Designing an antibody Fv against a putative quinol monooxygenase

The target is a putative quinol monooxygenase from Mangrovibacterium.

Target sequence: MINVIATFAVLKEQTDCFLELAEELVNETVKEAGCIEYELIRDQDSRSVFIMVEKWESKEHLDSHSNSDHFRRIIPQISKLVEQEITVRVCNKVF

Starting Fv, numbered sequentially along each chain: VH: DVQLQESGPSLVKPSQTLSLTCSVTGDSGTSNYWSWIRKFPGNRLEYMGYVILGSIIYYNPSLKSRISITRDTSKNQYYLDLNSVTTEDTATYYCANFLLKYWGQGTLVTVSA VL: DIVLTQSPATLSVTPGNSVSLSCRASQSVDDFLHWYQQKSHESPRLLIKYASRLDSGIPSRFSGSGSGTDFTLSINSVETEDFGMYFCQQFSVDHQTFGGGTKLEIK

A model of the two together, with the target as the first chain:
Amino acid sequence: MINVIATFAVLKEQTDCFLELAEELVNETVKEAGCIEYELIRDQDSRSVFIMVEKWESKEHLDSHSNSDHFRRIIPQISKLVEQEITVRVCNKVF
Amino acid sequence: DVQLQESGPSLVKPSQTLSLTCSVTGDSGTSNYWSWIRKFPGNRLEYMGYVILGSIIYYNPSLKSRISITRDTSKNQYYLDLNSVTTEDTATYYCANFLLKYWGQGTLVTVSA
Amino acid sequence: DIVLTQSPATLSVTPGNSVSLSCRASQSVDDFLHWYQQKSHESPRLLIKYASRLDSGIPSRFSGSGSGTDFTLSINSVETEDFGMYFCQQFSVDHQTFGGGTKLEIK
Repeated sequence: MINVIATFAVLKEQTDCFLELAEELVNETVKEAGCIEYELIRDQDSRSVFIMVEKWESKEHLDSHSNSDHFRRIIPQISKLVEQEITVRVCNKVF
Repeated sequence: DVQLQESGPSLVKPSQTLSLTCSVTGDSGTSNYWSWIRKFPGNRLEYMGYVILGSIIYYNPSLKSRISITRDTSKNQYYLDLNSVTTEDTATYYCANFLLKYWGQGTLVTVSA
Repeated sequence: DIVLTQSPATLSVTPGNSVSLSCRASQSVDDFLHWYQQKSHESPRLLIKYASRLDSGIPSRFSGSGSGTDFTLSINSVETEDFGMYFCQQFSVDHQTFGGGTKLEIK
């Protein structure tokens, strides 16, 4: 089990464009083998901040995701819509 | 704070491979987004390519068969290789982050017989 | 390639006066345009992000405007430290490009 948190600080004017790209990313990613959870959530107070909450069966499945056609196509487009680089934290469950 | 420093030879002969290293310190543990840029004599800047998340790579089409951008995450270093150089490749070479906020100091590489 | 044409190539100004520098794109780049300053023997310094956002630590006498194809960098009350080269840069597509630069010099 691999838990991943990716945080997107989206430019306010680009939120609609970001959401279109992110929806496509989610729709393709949930079809992947080993994808247990892949959900985009939004900060309640900072409305231009979004978080992808992910859970993968193994590191190998996560690596396959990072090399997928949809990831390689969509991530560069999202990366120009953010105020700062996308942060990614790969985590282990503690409790 | 992210700090970048280019290193490598200052003189390369024509037809050889130009190899440069970008060493990254500071908050680089979360950064996987790096670019190479060069500045020719006469103040013309050229974007050479990027790497995103260590696996998504773009190369400027004018360089595509000659350029390689790679990384070594264990050393926090990023590499530029440019094959088959000519005197037209003489430039100051910079590494920078993807959004070009943080730049190295630049290194002048002269291609001369 | 998206060509960025900067004008004028050289701009002579007396300190204390205000100036505007132009960058015109050959096709729309929306607001995916940055402005940089580069002094002799220094690396480029980011001034304006996304056409109009002042980067942190940059004096408020700098400002940017425009979108699409026509962009302006303005310097209100030029100081002696502002002389040097100014570049625009588009990143609307993967093949990022820079303008040819404007040299700001003392009159």

All structures and binding outcomes here are predictions, with no laboratory measurements behind them.

Round 1. Problem: With the starting design as the reference, what does light Tyr50Leu do? Solution: Computed binding goes down sharply, and tyrosine stays. This CDR-L2 residue rests against target Leu11 and hydrogen-bonds to the backbone of target Val82. Leucine lacks both ring and hydroxyl, a plausible cause, but the variant cannot be placed reliably enough to read its contacts.

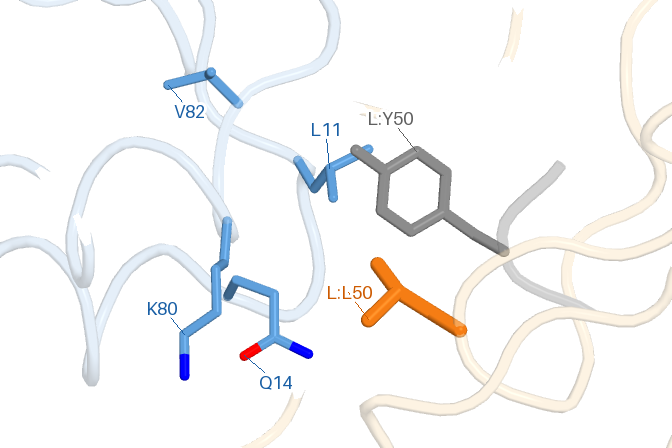
Light Tyr50Leu, with the old side chain gray, the new one orange, and target Leu11, Gln14, Lys80 and Val82 blue. Here and below, any dashes link polar atoms that lie close in one sampled model; the text counts only contacts that most of the models share.

Round 2. Problem: How does heavy Ser55Val, in CDR-H2, fare? Solution: Computed binding goes up, making this the reference. Both residues hydrogen-bond through their backbone to target Arg72, so that contact does not explain the gain. Elsewhere, light Phe32 now touches target Lys80 and light Arg53 meets target Leu11, suggesting a better overall fit.

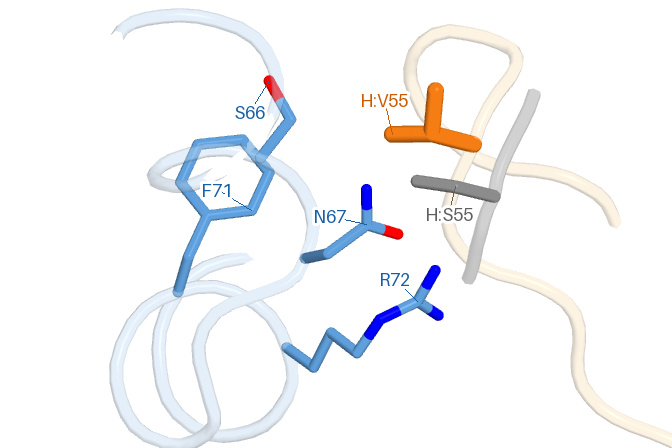
Heavy Ser55Val beside target Ser66, Asn67, Phe71 and Arg72.

Round 3. Problem: What follows from light Phe91Asn, in CDR-L3? Solution: Computed binding goes far down, and the reference stands. The ring's packing against target Lys80 gives way to a backbone hydrogen bond, while heavy Asn97 gains a bond to target Glu85. These polar contacts apparently fail to compensate.

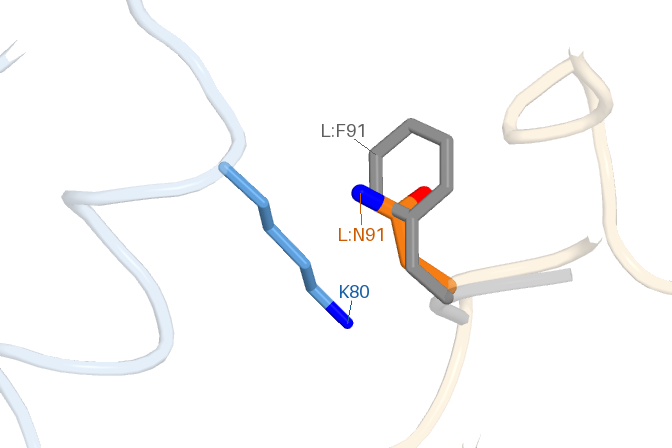
Light Phe91Asn beside target Lys80.

Round 4. Problem: What if light Asp31Asn, in CDR-L1, accompanies light Phe91Asn? Solution: Computed binding goes up, and both edits are kept. Light Asp31 has no stable contact in the reference, whereas Asn31 grazes target Glu13 and Gln14. Light Asn91 only brushes target Lys80. Heavy Tyr33 trades packing for a backbone bond to target Glu85, and heavy Leu53 reaches target Val88. Comparison with round 3 credits Asp31Asn, at least alongside Asn91, perhaps because it removes a negative charge near target Glu13.

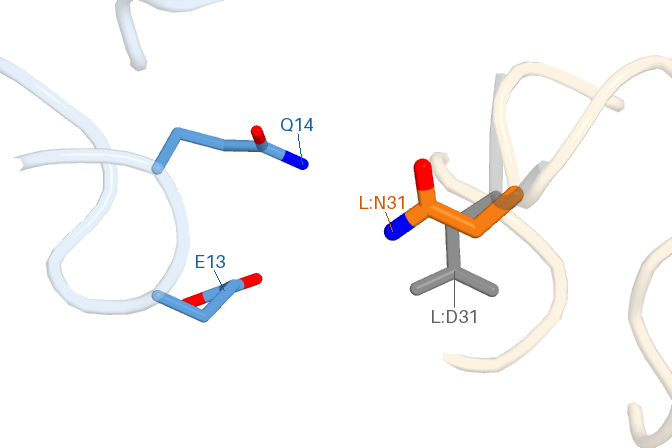
Light Asp31Asn near target Glu13 and Gln14.

Round 5. Problem: What comes of pairing heavy Phe98Gly with light Asp30Lys? Solution: The pair sends computed binding down and is dropped. In CDR-H3, Phe98 lies along the target loop from Val82 to Glu85, while glycine merely skims Glu85. Heavy Ser31 also loses its bond to that glutamate. Light position 30 has no lasting contact either way, so the missing ring is the likelier cause, though neither edit is tested alone.

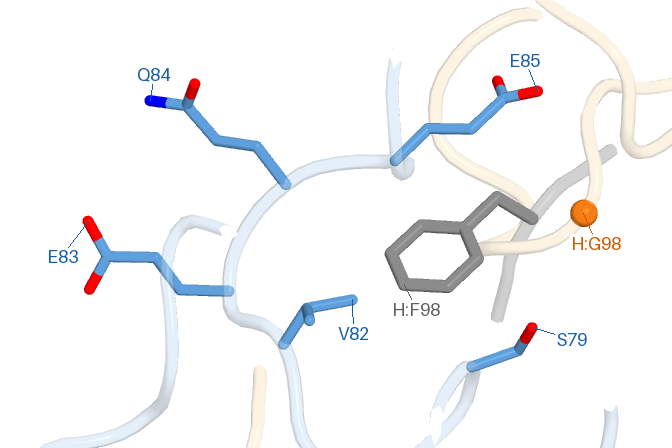
Heavy Phe98Gly with target Ser79 and Val82 through Glu85.

Round 6. Problem: Does heavy Trp34Val, in CDR-H1, matter? Solution: Computed binding goes up, and valine joins the reference. Neither residue steadily touches the target, so the contacts offer no explanation. A smaller side chain may let the loop settle differently.

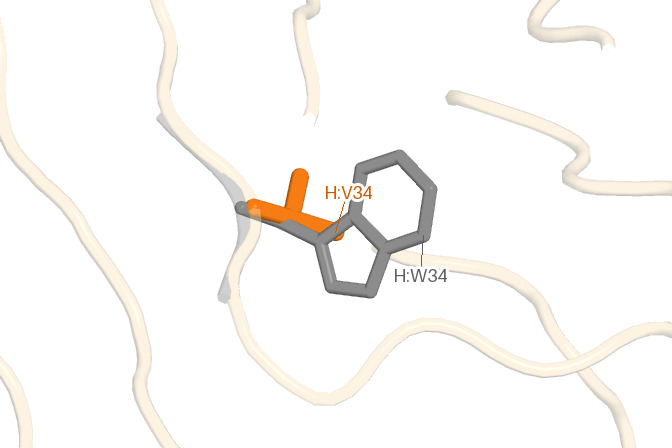
Heavy Trp34Val, with no target residue close enough to draw.

Round 7. Problem: How do light Tyr50Gly and light Asn91Gly fare together? Solution: Computed binding goes down steeply, and neither is retained. Light position 50 loses its contact with target Leu11 and its bonds to the backbone of target Lys80 and Val82, while light position 91 still just brushes Lys80. Heavy-chain contacts shift too, with Asn32 losing bonds to target Glu85 and Ile86. Round 1 makes the lost tyrosine the main suspect, without clearing the other edit.

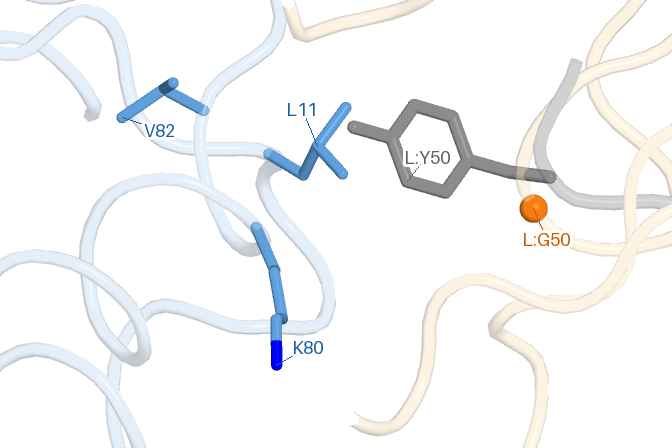
Light Tyr50Gly with target Leu11, Lys80 and Val82.

Round 8. Problem: What does heavy Leu53Asn do in CDR-H2? Solution: It takes computed binding far down, so leucine remains. Leucine sits against target Phe71, which asparagine hardly reaches. Heavy Asn32 and Tyr33 lose backbone bonds to target Glu85, although heavy Gly29 gains one to target Val88. A polar amide probably suits this hydrophobic patch poorly.

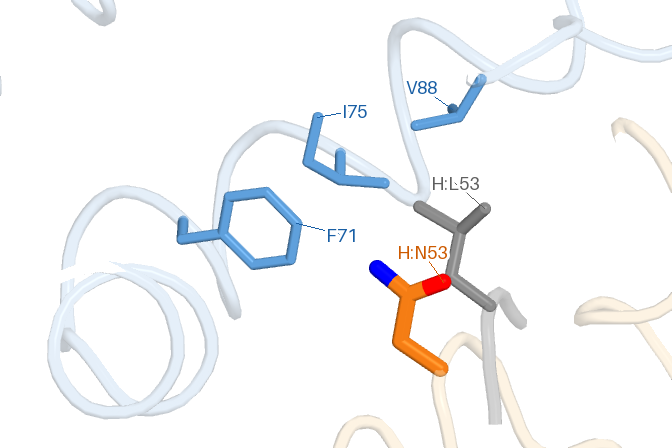
Heavy Leu53Asn near target Phe71, Ile75 and Val88.

Round 9. Problem: What about heavy Ser31Ala, in CDR-H1? Solution: Computed binding holds about level, and the reference keeps serine. Both residues only graze target Glu85, so the hydroxyl seems to contribute little here.

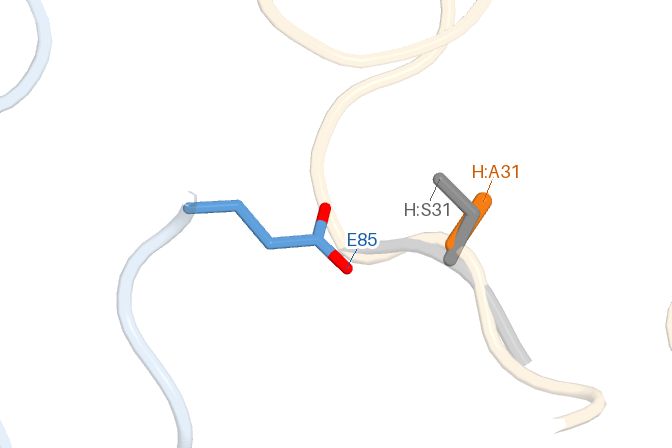
Heavy Ser31Ala beside target Glu85.

Round 10. Problem: How does the design respond to heavy Phe98Lys? Solution: Computed binding goes down markedly, and the edit is discarded. Lysine still lies against target Val82, Gln84 and Glu85, and adds bonds to the backbone of target Ser79 and Val82. Packing against target Glu83 disappears, as does heavy Tyr33's backbone bond to target Glu85. Burying a charge in place of a ring may cost more than the new bonds return.

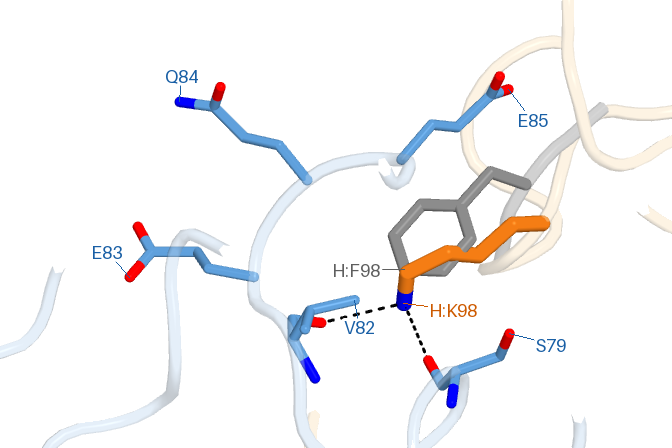
Heavy Phe98Lys with target Ser79 and Val82 through Glu85.

Round 11. Problem: What is the effect of heavy Tyr50Phe, in CDR-H2? Solution: Computed binding goes down, leaving the reference unchanged. Phenylalanine presses against target Pro76, which tyrosine only skims, so the contacts do not explain the decline.

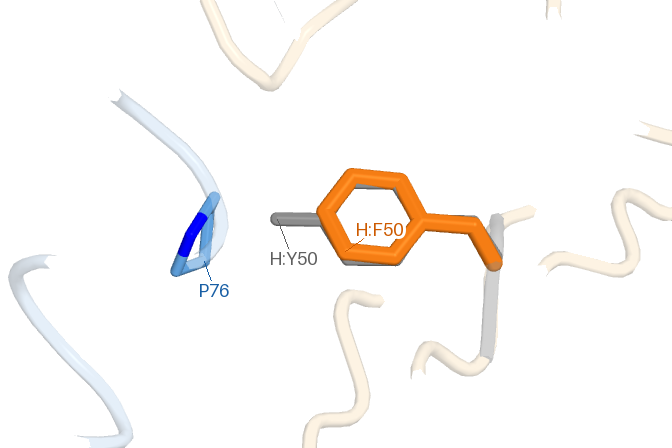
Heavy Tyr50Phe beside target Pro76.

Round 12. Problem: On the other chain, what does light Tyr50Trp do? Solution: Computed binding is about unchanged, and tyrosine stays. Tryptophan gives up the bonds to the backbone of target Lys80 and Val82, but covers target Val82 and Glu83 as well as Leu11. Set beside leucine and glycine, this suggests that a broad aromatic face matters and that extra packing can replace the bonds.

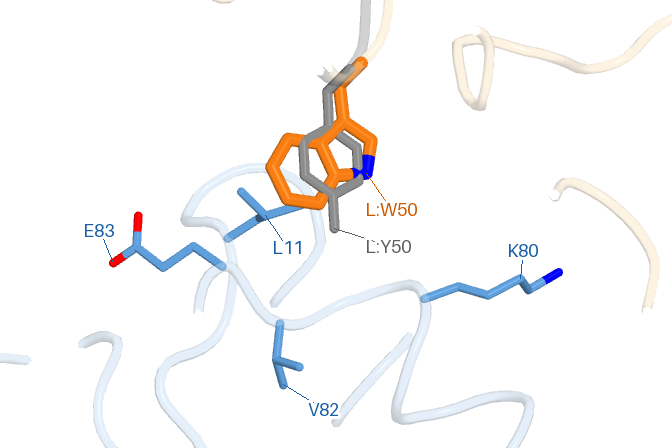
Light Tyr50Trp with target Leu11, Lys80, Val82 and Glu83.

Round 13. Problem: Where does heavy Tyr58Val, in CDR-H2, lead? Solution: Computed binding goes up, and the edit enters the reference. Neither residue holds a target contact, so the effect is presumably indirect. Heavy Leu53 gains packing against target Ile75 and Ile86, and heavy Tyr33 shifts its packing from target Ser79 to Glu85. Meanwhile, heavy Asn32 and Phe98 let go of target Ile86 and Glu83, respectively.

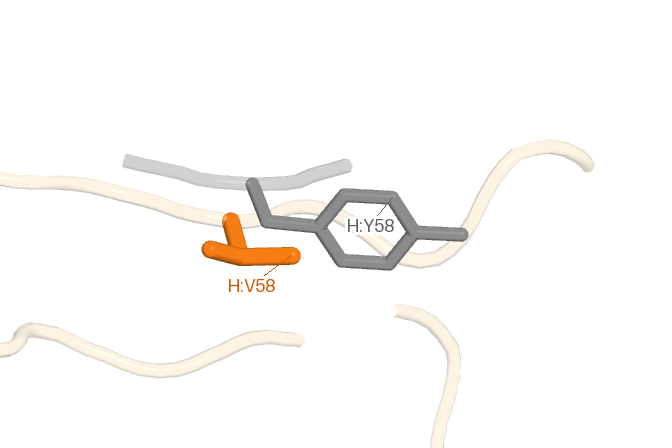
Heavy Tyr58Val, with no target residue near enough to show.

Round 14. Problem: What happens with heavy Asp27Tyr plus heavy Ile52Phe? Solution: Computed binding goes a long way down, and both are set aside. In CDR-H1, position 27 exchanges a salt bridge with target Arg89 for packing against target Glu85. In CDR-H2, position 52 moves from target Pro76 to Ile75 and Ile86, both of which heavy Leu53 loses. The broken charge pair, crowding by the new ring, or both could be responsible.

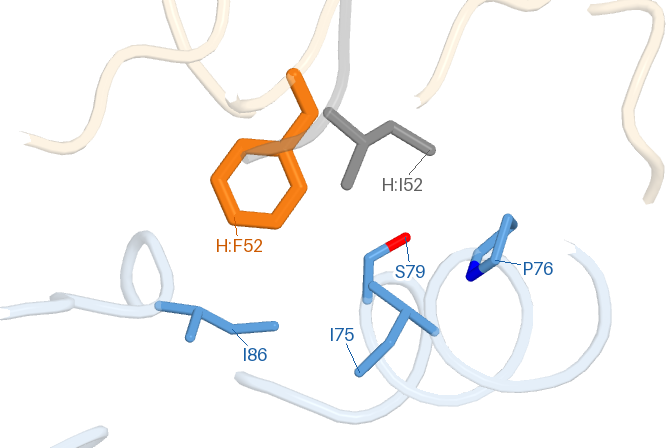
Heavy Ile52Phe among target Ile75, Pro76, Ser79 and Ile86.

Round 15. Problem: What results from heavy Ile52Leu with heavy Val55Asp? Solution: Computed binding goes down, so the reference holds. Heavy Leu52 keeps target Pro76 and adds Ile75 and Ser79. Heavy Val55 rests against target Ser66 and Phe71 and makes a backbone bond to target Arg72, whereas aspartate only brushes that arginine. Lost hydrophobic contact is a plausible cause, but the two edits cannot be separated.

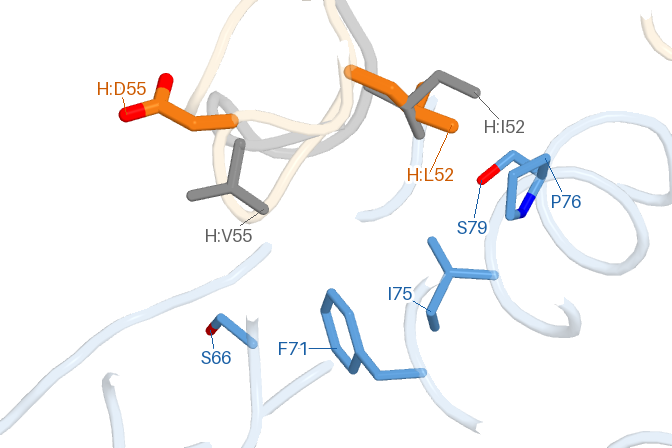
Heavy Ile52Leu and Val55Asp with target Ser66, Phe71, Ile75, Pro76 and Ser79.

The best design is the reference from round 13, carrying heavy Trp34Val, Ser55Val and Tyr58Val with light Asp31Asn and Phe91Asn. Its computed binding is far above that of the start, and its interface is predicted with confidence.

Final Fv: VH: DVQLQESGPSLVKPSQTLSLTCSVTGDSGTSNYVSWIRKFPGNRLEYMGYVILGVIIVYNPSLKSRISITRDTSKNQYYLDLNSVTTEDTATYYCANFLLKYWGQGTLVTVSA VL: DIVLTQSPATLSVTPGNSVSLSCRASQSVDNFLHWYQQKSHESPRLLIKYASRLDSGIPSRFSGSGSGTDFTLSINSVETEDFGMYFCQQNSVDHQTFGGGTKLEIK

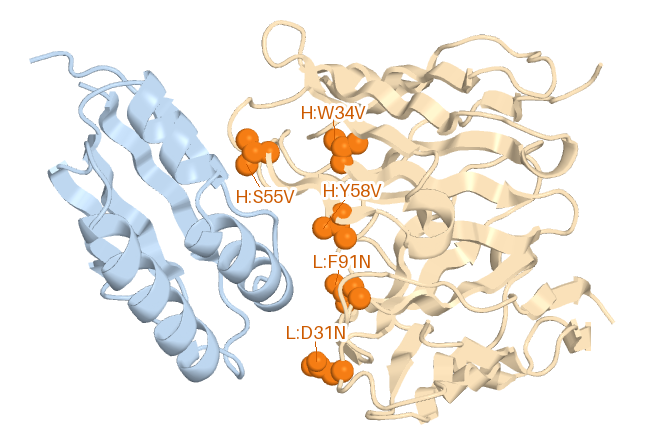
The final complex, with the target pale blue, the binder pale orange and the side chains that differ from the start as orange spheres.

Against this target, the predictions favor aliphatic side chains at heavy 52, 53, 55 and 56, covering the helical surface around target Phe71, Ile75 and Pro76. They favor aromatic rings at heavy 98, along the target's Val82 to Glu85 loop, and at light 50, beside target Leu11. Complementary charges accompany this packing: heavy Asp27 pairs with target Arg89, and light Arg53 with target Glu13 and Glu83. The heavy CDR-H1 backbone bonds to target Glu85 and Val88, while light Phe32 and Ser92 hold target Lys80.

Away from direct contact, the predictions prefer valine to the original aromatics at heavy 34 and 58. They argue against leucine at light 50, phenylalanine at heavy 50, asparagine at heavy 53, lysine at heavy 98, and light Asn91 without light Asn31. Glycine at light 50 or heavy 98, rings at heavy 27 and 52, and aspartate at heavy 55 also look unfavorable, though only on the evidence of paired edits.